Engineer: The target is a RidA family protein from Candidatus Bipolaricaulota, with this sequence: MNGKRKAIVPPGIHTAGPYSPAIRAGDFLFVSGQIPVGPSGELVRGGIEDQARQCLENLRAVLSAAGADFPHLVKVTIYLTDMGDFDAVNRIYAEYFDLEPPARACVQVGALPKGARLEIEALAYLGD

The starting minibinder is: SREAELRQFIAALRKIIRLTKAVFNKYKRKYLRRIADGSVGDEDKERTRQRLEKLRAQTNRSIAINNRKIAELQAELAQ

The predicted pose of the binder on its target:
């Protein structure tokens, strides 16, 4: 929407399909799901904890491009291919949030892009 | 070329680091202002100090991660 919505693209990111990394609409920022890829677009090596950390750092890069950070998040959805990973993902996730974490859902799905083990989608509120 | 790609990746990571620092400095100023505000209660000031310290630690960790990625890409570029 002209004038009221704006695409946010972190440095060095080109989407391969018909979506934006994030859209700012008024005071809200809608962030596309982040999978654990590094700068080359390849999944990071390592276990679920390394993948969770990479997803959260990718989320930070998108937030930073919008002038935001984790305190602006109001909703997070975590998609896992194996719910058995929940505790390990939750341990890494807790490193990024403090006294007022956002609302959250976590669900198991059949598959994620590139064979990722998790994907993190988020919504931020950018108002004062 | 691969050399051009590596240089683009390094440049993007450097810009991400700059943006991360800029956002942290914005929050730092906001939190320090709240800590110095005489109308804010002691419990709220302490909570704000804790938020600032956690955000500082997270910011420093993110910068370190991205600097390590830059160093790896620079090593590949030098081959």
């Amino acid at each position: 929407m002209n004038g009221k919505r704006k695409a946010i693209v972190p440095p060095g990111i080109h989407t391969a399909g018909p979506y934006s990394p994030a859209i700012r609409a008024g005071d809200f920022l809608f962030v596309s799901g982040q999978i654990p890829v590094g700068p080359s677009g390849e999944l990071v090596r390592g276990g679920i904890e390394d993948q969770a950390r990479q997803c959260l750092e990718n989320l930070r890069a998108v937030l930073s491009a919008a002038g935001a950070d984790f305190p602006h998040l109001v909703k997070v959805t975590i998609y896992l291919t194996d719910m058995g990973d929940f505790d390990a993902v939750n341990r890494i996730y807790a490193e990024y949030f403090d006294l007022e974490p956002p609302a959250r859902a976590c669900v198991q799905v059949g598959a994620l892009p590139k064979g990722a083990r998790l994907e993190i989608e988020a919504l931020a509120y950018l108002g004062d | 070329s691969r050399e051009a790609e590596l240089r683009q990746f390094i440049a993007a990571l450097r810009k991400i680091i700059r943006l991360t620092k800029a956002v942290f400095n914005k929050y730092k100023r906001k939190y320090l202002r709240r800590i110095a505000d005489g109308s804010v209660g002691d419990e709220d000031k302490e909570r704000t100090r804790q938020r600032l310290e956690k955000l500082r630690a997270q910011t420093n960790r993110s910068i370190a991660i991205n600097n390590r990625k830059i160093a790896e890409l620079q090593a590949e570029l030098a081959q």

Analyst: Every verdict on binding comes from a predicted interface, so structures and outcomes alike are computed, not measured.

Engineer: How would you describe the impact of the binder mutation Lys54Asp on binding?

Analyst: Negative, by the prediction. In the starting design, our parent, Lys54 on helix 2 hydrogen-bonds to the backbone of target Phe97 and rests against target Asp98. The variant has no reliably modelled pose, so its contacts are unknown. Aspartate cannot donate that hydrogen bond, and its negative charge probably sits badly beside Asp98.

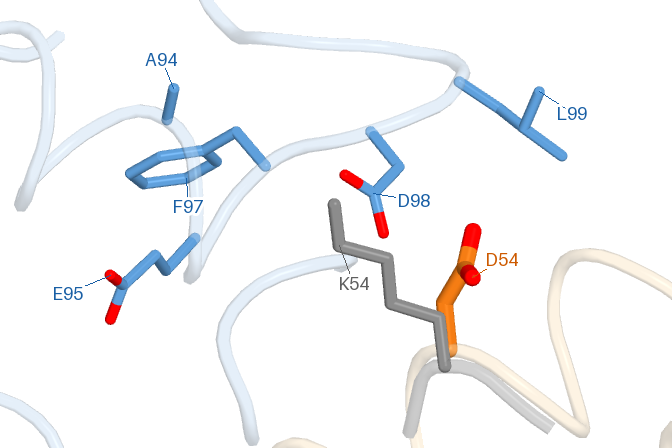
Lys54Asp near target Phe97 and Asp98, with the old side chain in gray, the new one in orange and target residues in blue. Only one of the repeated predictions is pictured each time, with dashes for its possible hydrogen bonds; a bond that most other predictions lack is treated as absent in the text.

Engineer: If the Val23Leu variant were made, would it lose grip on the target?

Analyst: Yes, its grip is expected to loosen a great deal. Val23, on the binder's helix 1, lies against a target loop at Gly67, Ala68 and Asp69. With leucine, the binder cannot be placed with confidence. Both side chains are hydrophobic, so the likely trouble is size, with little room for leucine's longer reach.

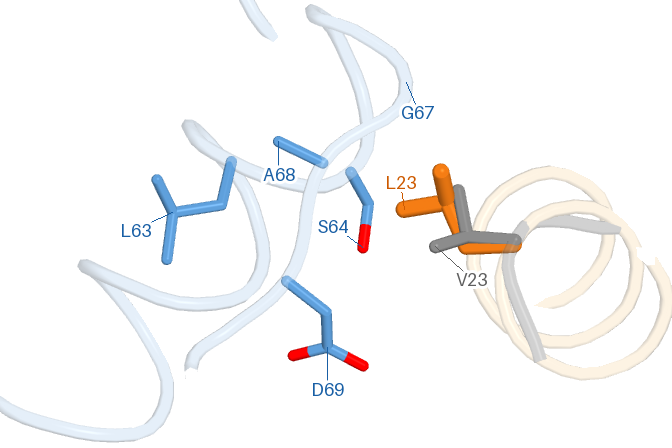
Val23Leu laid onto the parent's pose, beside target Gly67, Ala68 and Asp69.

Engineer: Is the Lys54Glu variant worse at binding than the parent?

Analyst: Yes, it is predicted to be far worse, with no dependable pose. Like aspartate, glutamate cannot replace lysine's hydrogen bond to the backbone of target Phe97, and it would bring negative charge toward target Asp98. Together the variants suggest that an acid is unwelcome here, though the contacts don't explain why the longer one fares worse.

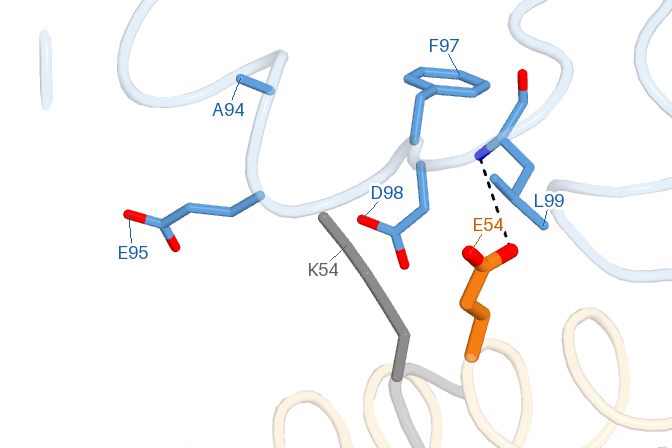
Lys54Glu with target Glu95, Phe97, Asp98 and Leu99.

Engineer: Does Ile65Val improve binding, or is it a liability?

Analyst: It's a predicted liability. Ile65 on the binder's helix 2 leans on Arg53 and Glu57 in a target helix. Those residues are charged, but their carbon stems offer a surface for packing. The variant's placement is uncertain; valine, a carbon shorter, may cover that surface less well.

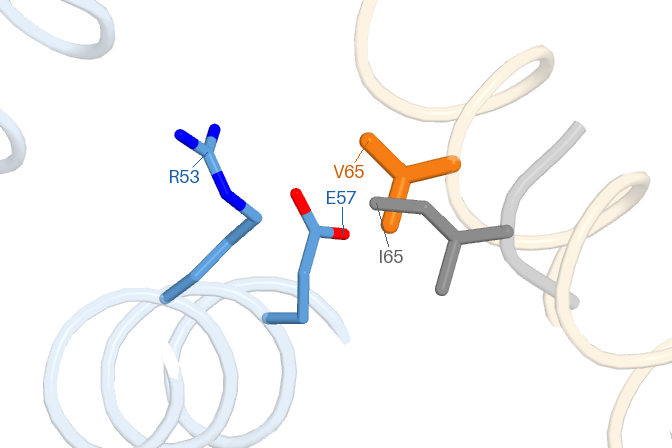
Ile65Val beside target Arg53 and Glu57.

Engineer: What impact does Tyr27Lys have on binding?

Analyst: Strongly negative, according to the prediction. Tyr27 on the binder's helix 1 lies against target Asp69, Pro71 and His72, and hydrogen-bonds to His72. Lysine could in principle pair with Asp69, but no trustworthy pose emerges. A flexible, charged side chain is probably a poor cover for the proline and histidine rings.

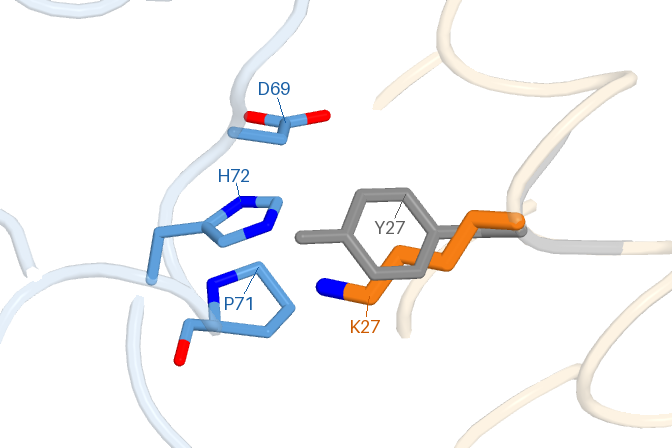
Tyr27Lys overlaid on the parent's pose, with target Asp69, Pro71 and His72.

Engineer: Would the Ser62Asn variant lose grip on the target?

Analyst: Yes, its modelled grip loosens sharply. Ser62 on the binder's helix 2 hydrogen-bonds to target Glu57 and nestles against target Arg60. Asparagine can form hydrogen bonds too, yet the variant has no convincing bound arrangement. I infer that the larger amide doesn't fit where the small hydroxyl does.

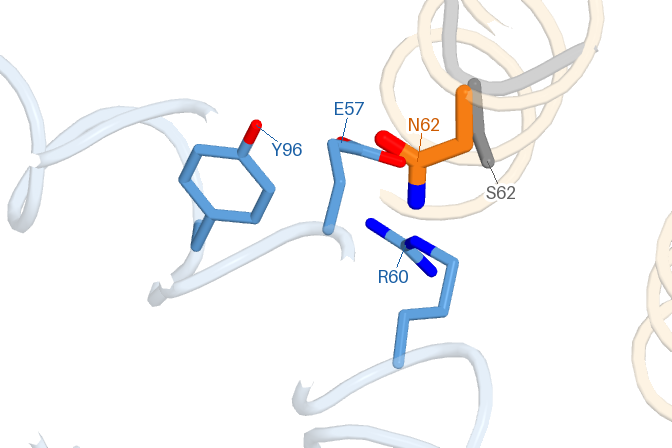
Ser62Asn laid onto the parent's pose, among target Glu57, Arg60 and Tyr96.

Engineer: Does the Leu19Phe variant bind worse than the parent?

Analyst: Yes, far worse in the prediction. Leu19 on the binder's helix 1 fits against target Pro11, Ser64 and Ala65, bridging a loop and a helix. Where phenylalanine would sit is unresolved. It keeps the hydrophobic character, but its broad, rigid ring may hold the two surfaces apart.

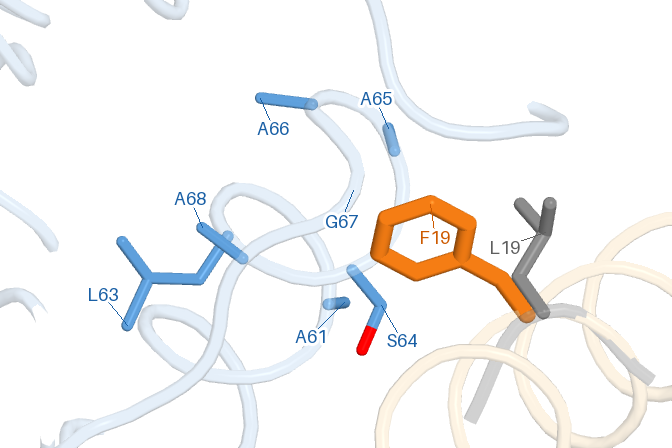
Leu19Phe superimposed on the parent's pose, near target Ala61, Ser64 and Ala65.

Engineer: Is Arg47Lys an improvement or a liability?

Analyst: Neither; it's computed to be about neutral, and the parent stays. Arg47 on the binder's helix 2 only grazes target Leu99, and lysine does the same. Keeping the positive charge at so marginal a contact presumably changes little.

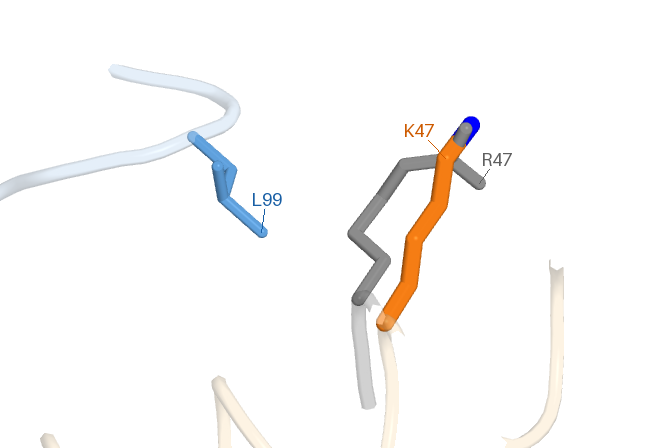
Arg47Lys next to target Leu99.

Engineer: How would you describe the effect of Ala12Lys on binding?

Analyst: Very negative, as modelled. Ala12 on the binder's helix 1 sets its methyl group against target Pro11. The lysine variant gives no pose firm enough to read contacts from. Alanine probably lets the helix approach this loop closely, whereas a long, charged side chain would crowd it.

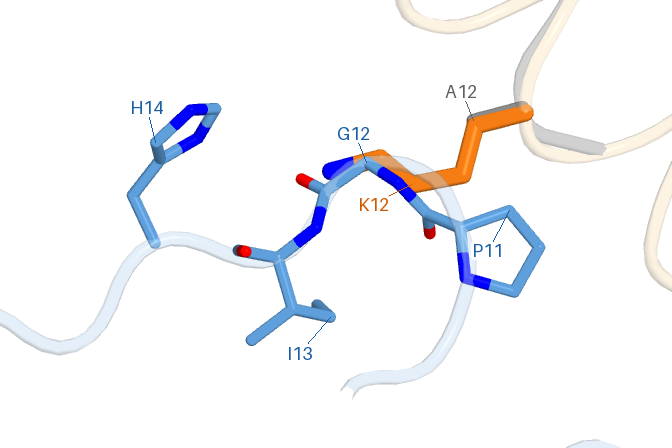
Ala12Lys laid onto the parent's pose, with target Pro11, Gly12, Ile13 and His14.

Engineer: If the Ser62His variant were made, would its hold on the target weaken?

Analyst: Yes, its hold is predicted to weaken greatly. The mutation removes the hydroxyl that bonds to target Glu57 beside target Arg60, and the new contacts can't be established. Histidine and asparagine are both polar and both larger than serine, which strengthens the inference that space is tight here.

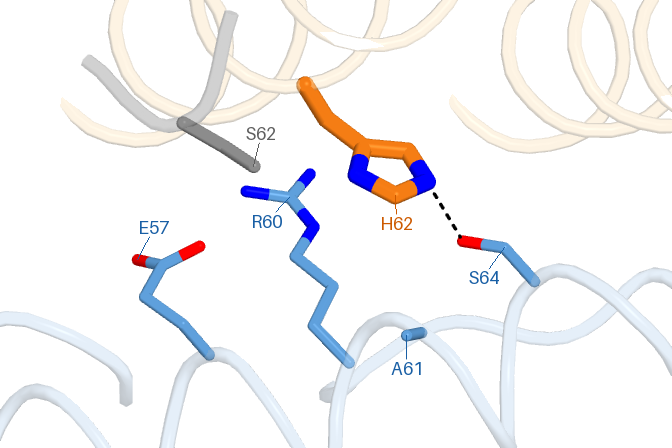
Ser62His with target Glu57, Arg60, Ala61 and Ser64.

Engineer: Is the Val23His variant a poorer binder than the parent?

Analyst: Yes, it's expected to be much poorer, and its position on the target is uncertain. Histidine brings a polar ring to the spot where valine meets target Gly67, Ala68 and Asp69. Since nonpolar leucine also does badly, excess size is the simplest explanation for both.

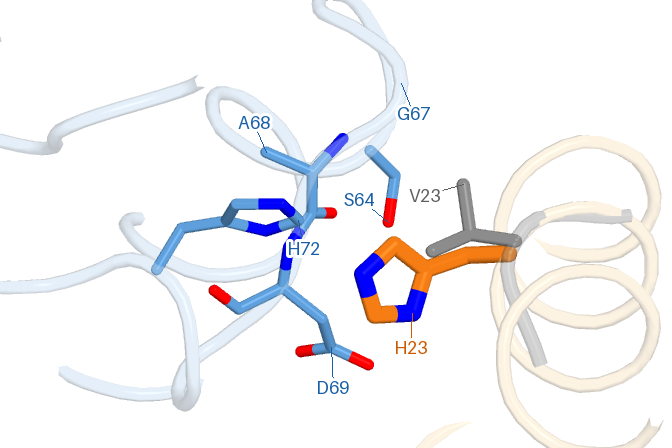
Val23His overlaid on the parent's pose, near target Ser64, Gly67, Ala68 and Asp69.

Engineer: Does Tyr27Leu help binding or hurt it?

Analyst: It improves predicted binding by a wide margin, and this variant becomes the parent. The binder's Leu27 still packs against target Pro71 and His72, while giving up tyrosine's contact with target Asp69 and its hydrogen bond to His72. That bond appears dispensable. Given lysine's poor showing, the patch seems to prefer a compact hydrophobic side chain.

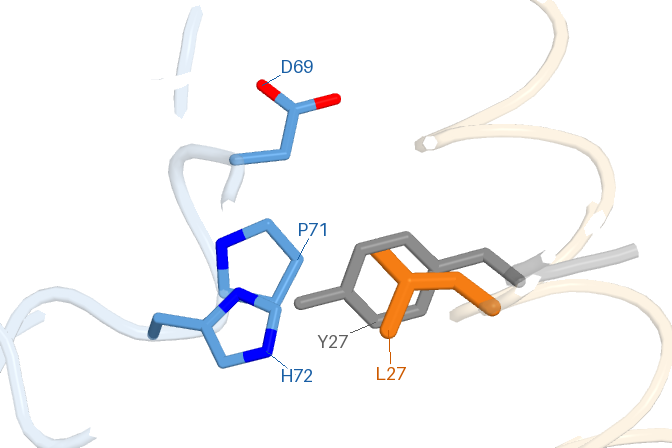
Tyr27Leu beside target Asp69, Pro71 and His72.

Engineer: What is the impact of Ile16Leu on binding?

Analyst: Negligible, by the prediction, so the parent keeps isoleucine. Ile16 on the binder's helix 1 touches target Pro11 and Ala61, while leucine retains only Ala61. The parent's hydrogen bond from binder Thr20 to target Ser64 also disappears. The contacts don't explain why these losses cost so little.

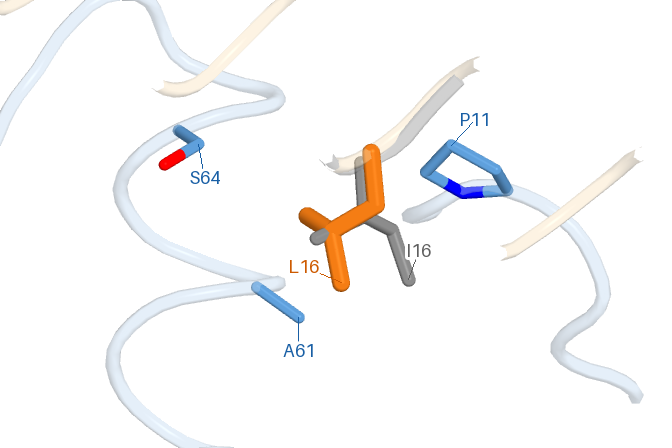
Ile16Leu with target Pro11, Ala61 and Ser64.

Engineer: Would the Thr20His variant lose grip on the target?

Analyst: No, its grip is predicted to tighten, and the mutation is carried forward with Leu27. On the binder's helix 1, histidine preserves threonine's hydrogen bond to target Ser64 and also reaches target Arg60. Elsewhere, binder Leu13 gains contact with target Pro39, binder Val23 meets Ser64, and the backbone of binder Gln58 bonds to Arg60, while binder Ser62 stops packing against that arginine. The ring may help by supporting Arg60 in a more useful position.

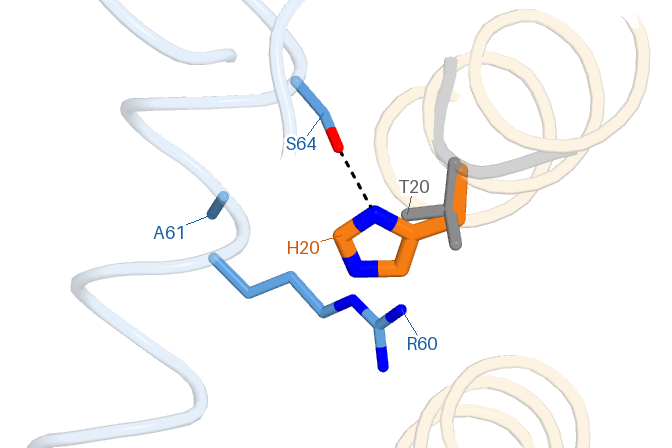
Thr20His near target Arg60, Ala61 and Ser64.

Engineer: Is the Gln58Ser variant worse at binding than the parent?

Analyst: No, it's predicted to be better, and it becomes the new parent. Gln58 on the binder's helix 2 lies against target Glu95 and Tyr96 and hydrogen-bonds to their backbone. Serine gives those up, keeps the backbone bond to target Arg60 and adds a side-chain bond to it. Binder Leu13 also loses touch with target Pro39. A small hydroxyl that accommodates and engages Arg60 seems to outweigh the losses.

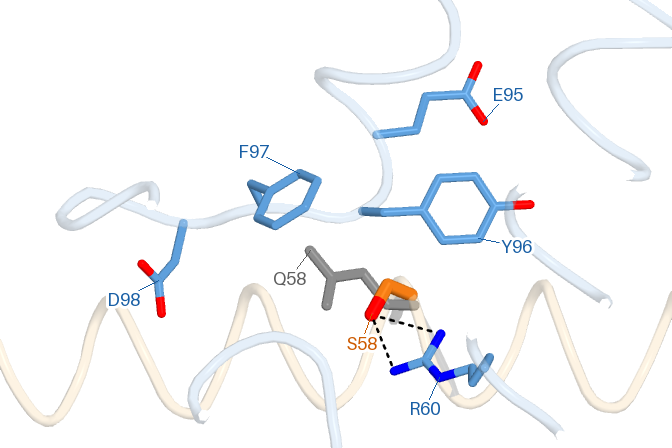
Gln58Ser among target Arg60, Glu95 and Tyr96.

Engineer: Does Arg61Glu improve binding, or is it a liability?

Analyst: It's a severe liability in the prediction, so arginine stays. In the parent, Arg61 on helix 2 forms a salt bridge with target Glu95 and hydrogen-bonds to its backbone. Glutamate makes no consistent contact with the target, plausibly because like charges repel. The losses also spread: binder Lys26 drops its bond to the backbone of target Gly67, and binder Arg47 and Arg51 no longer pack against target Leu99 and Glu100, respectively.

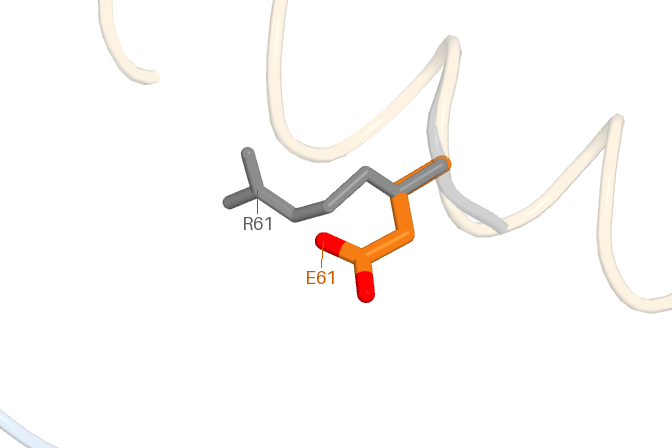
Arg61Glu with the parent laid onto the variant's pose, and no target residue close enough to be drawn.

Engineer: Which design ranks best overall?

Analyst: The one combining Tyr27Leu, Thr20His and Gln58Ser. Its predicted binding is far better than the starting design's, and its interface is modelled with confidence. Its sequence is: SREAELRQFIAALRKIIRLHKAVFNKLKRKYLRRIADGSVGDEDKERTRQRLEKLRASTNRSIAINNRKIAELQAELAQ

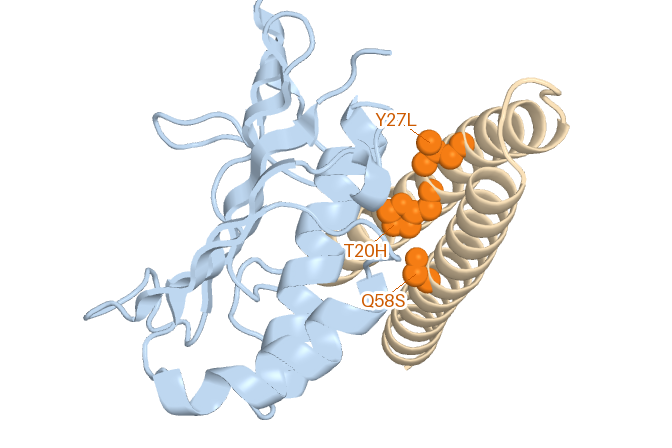
The whole final complex, with the target in pale blue, the binder in pale orange and the side chains from Thr20His, Tyr27Leu and Gln58Ser as orange spheres.

Engineer: So what does this target want from a binder?

Analyst: On the binder's helix 1, the predictions favor a closely fitted hydrophobic face: small Ala12 and aliphatic Ile16 and Leu19 around target Pro11, compact Val23 against the target loop from Gly67 to Asp69, and Leu27 over target Pro71 and His72. Leucine does about as well at binder position 16.

Around target Arg60, they favor polar side chains of particular sizes. Binder His20 rests against the arginine while bonding to target Ser64, and binder Ser58, Thr59 and Ser62 offer it small hydroxyls, with Ser62 also bonding to target Glu57. Nearby, binder position 65 prefers isoleucine to valine against target Arg53 and Glu57.

Toward the target's acidic Glu95, Asp98 and Glu100, they favor positive charge on the binder's helix 2, supplied by Arg47, Arg51, Lys54 and Arg61. Binder Phe9, Lys15, Lys26, Gln50 and Lys69 also touch the target, but, as with Arg51 and Thr59, no variant tests their importance.

The predictions argue against acids at binder positions 54 and 61, lysine at 27, and added bulk at 12, 19, 23 and 62.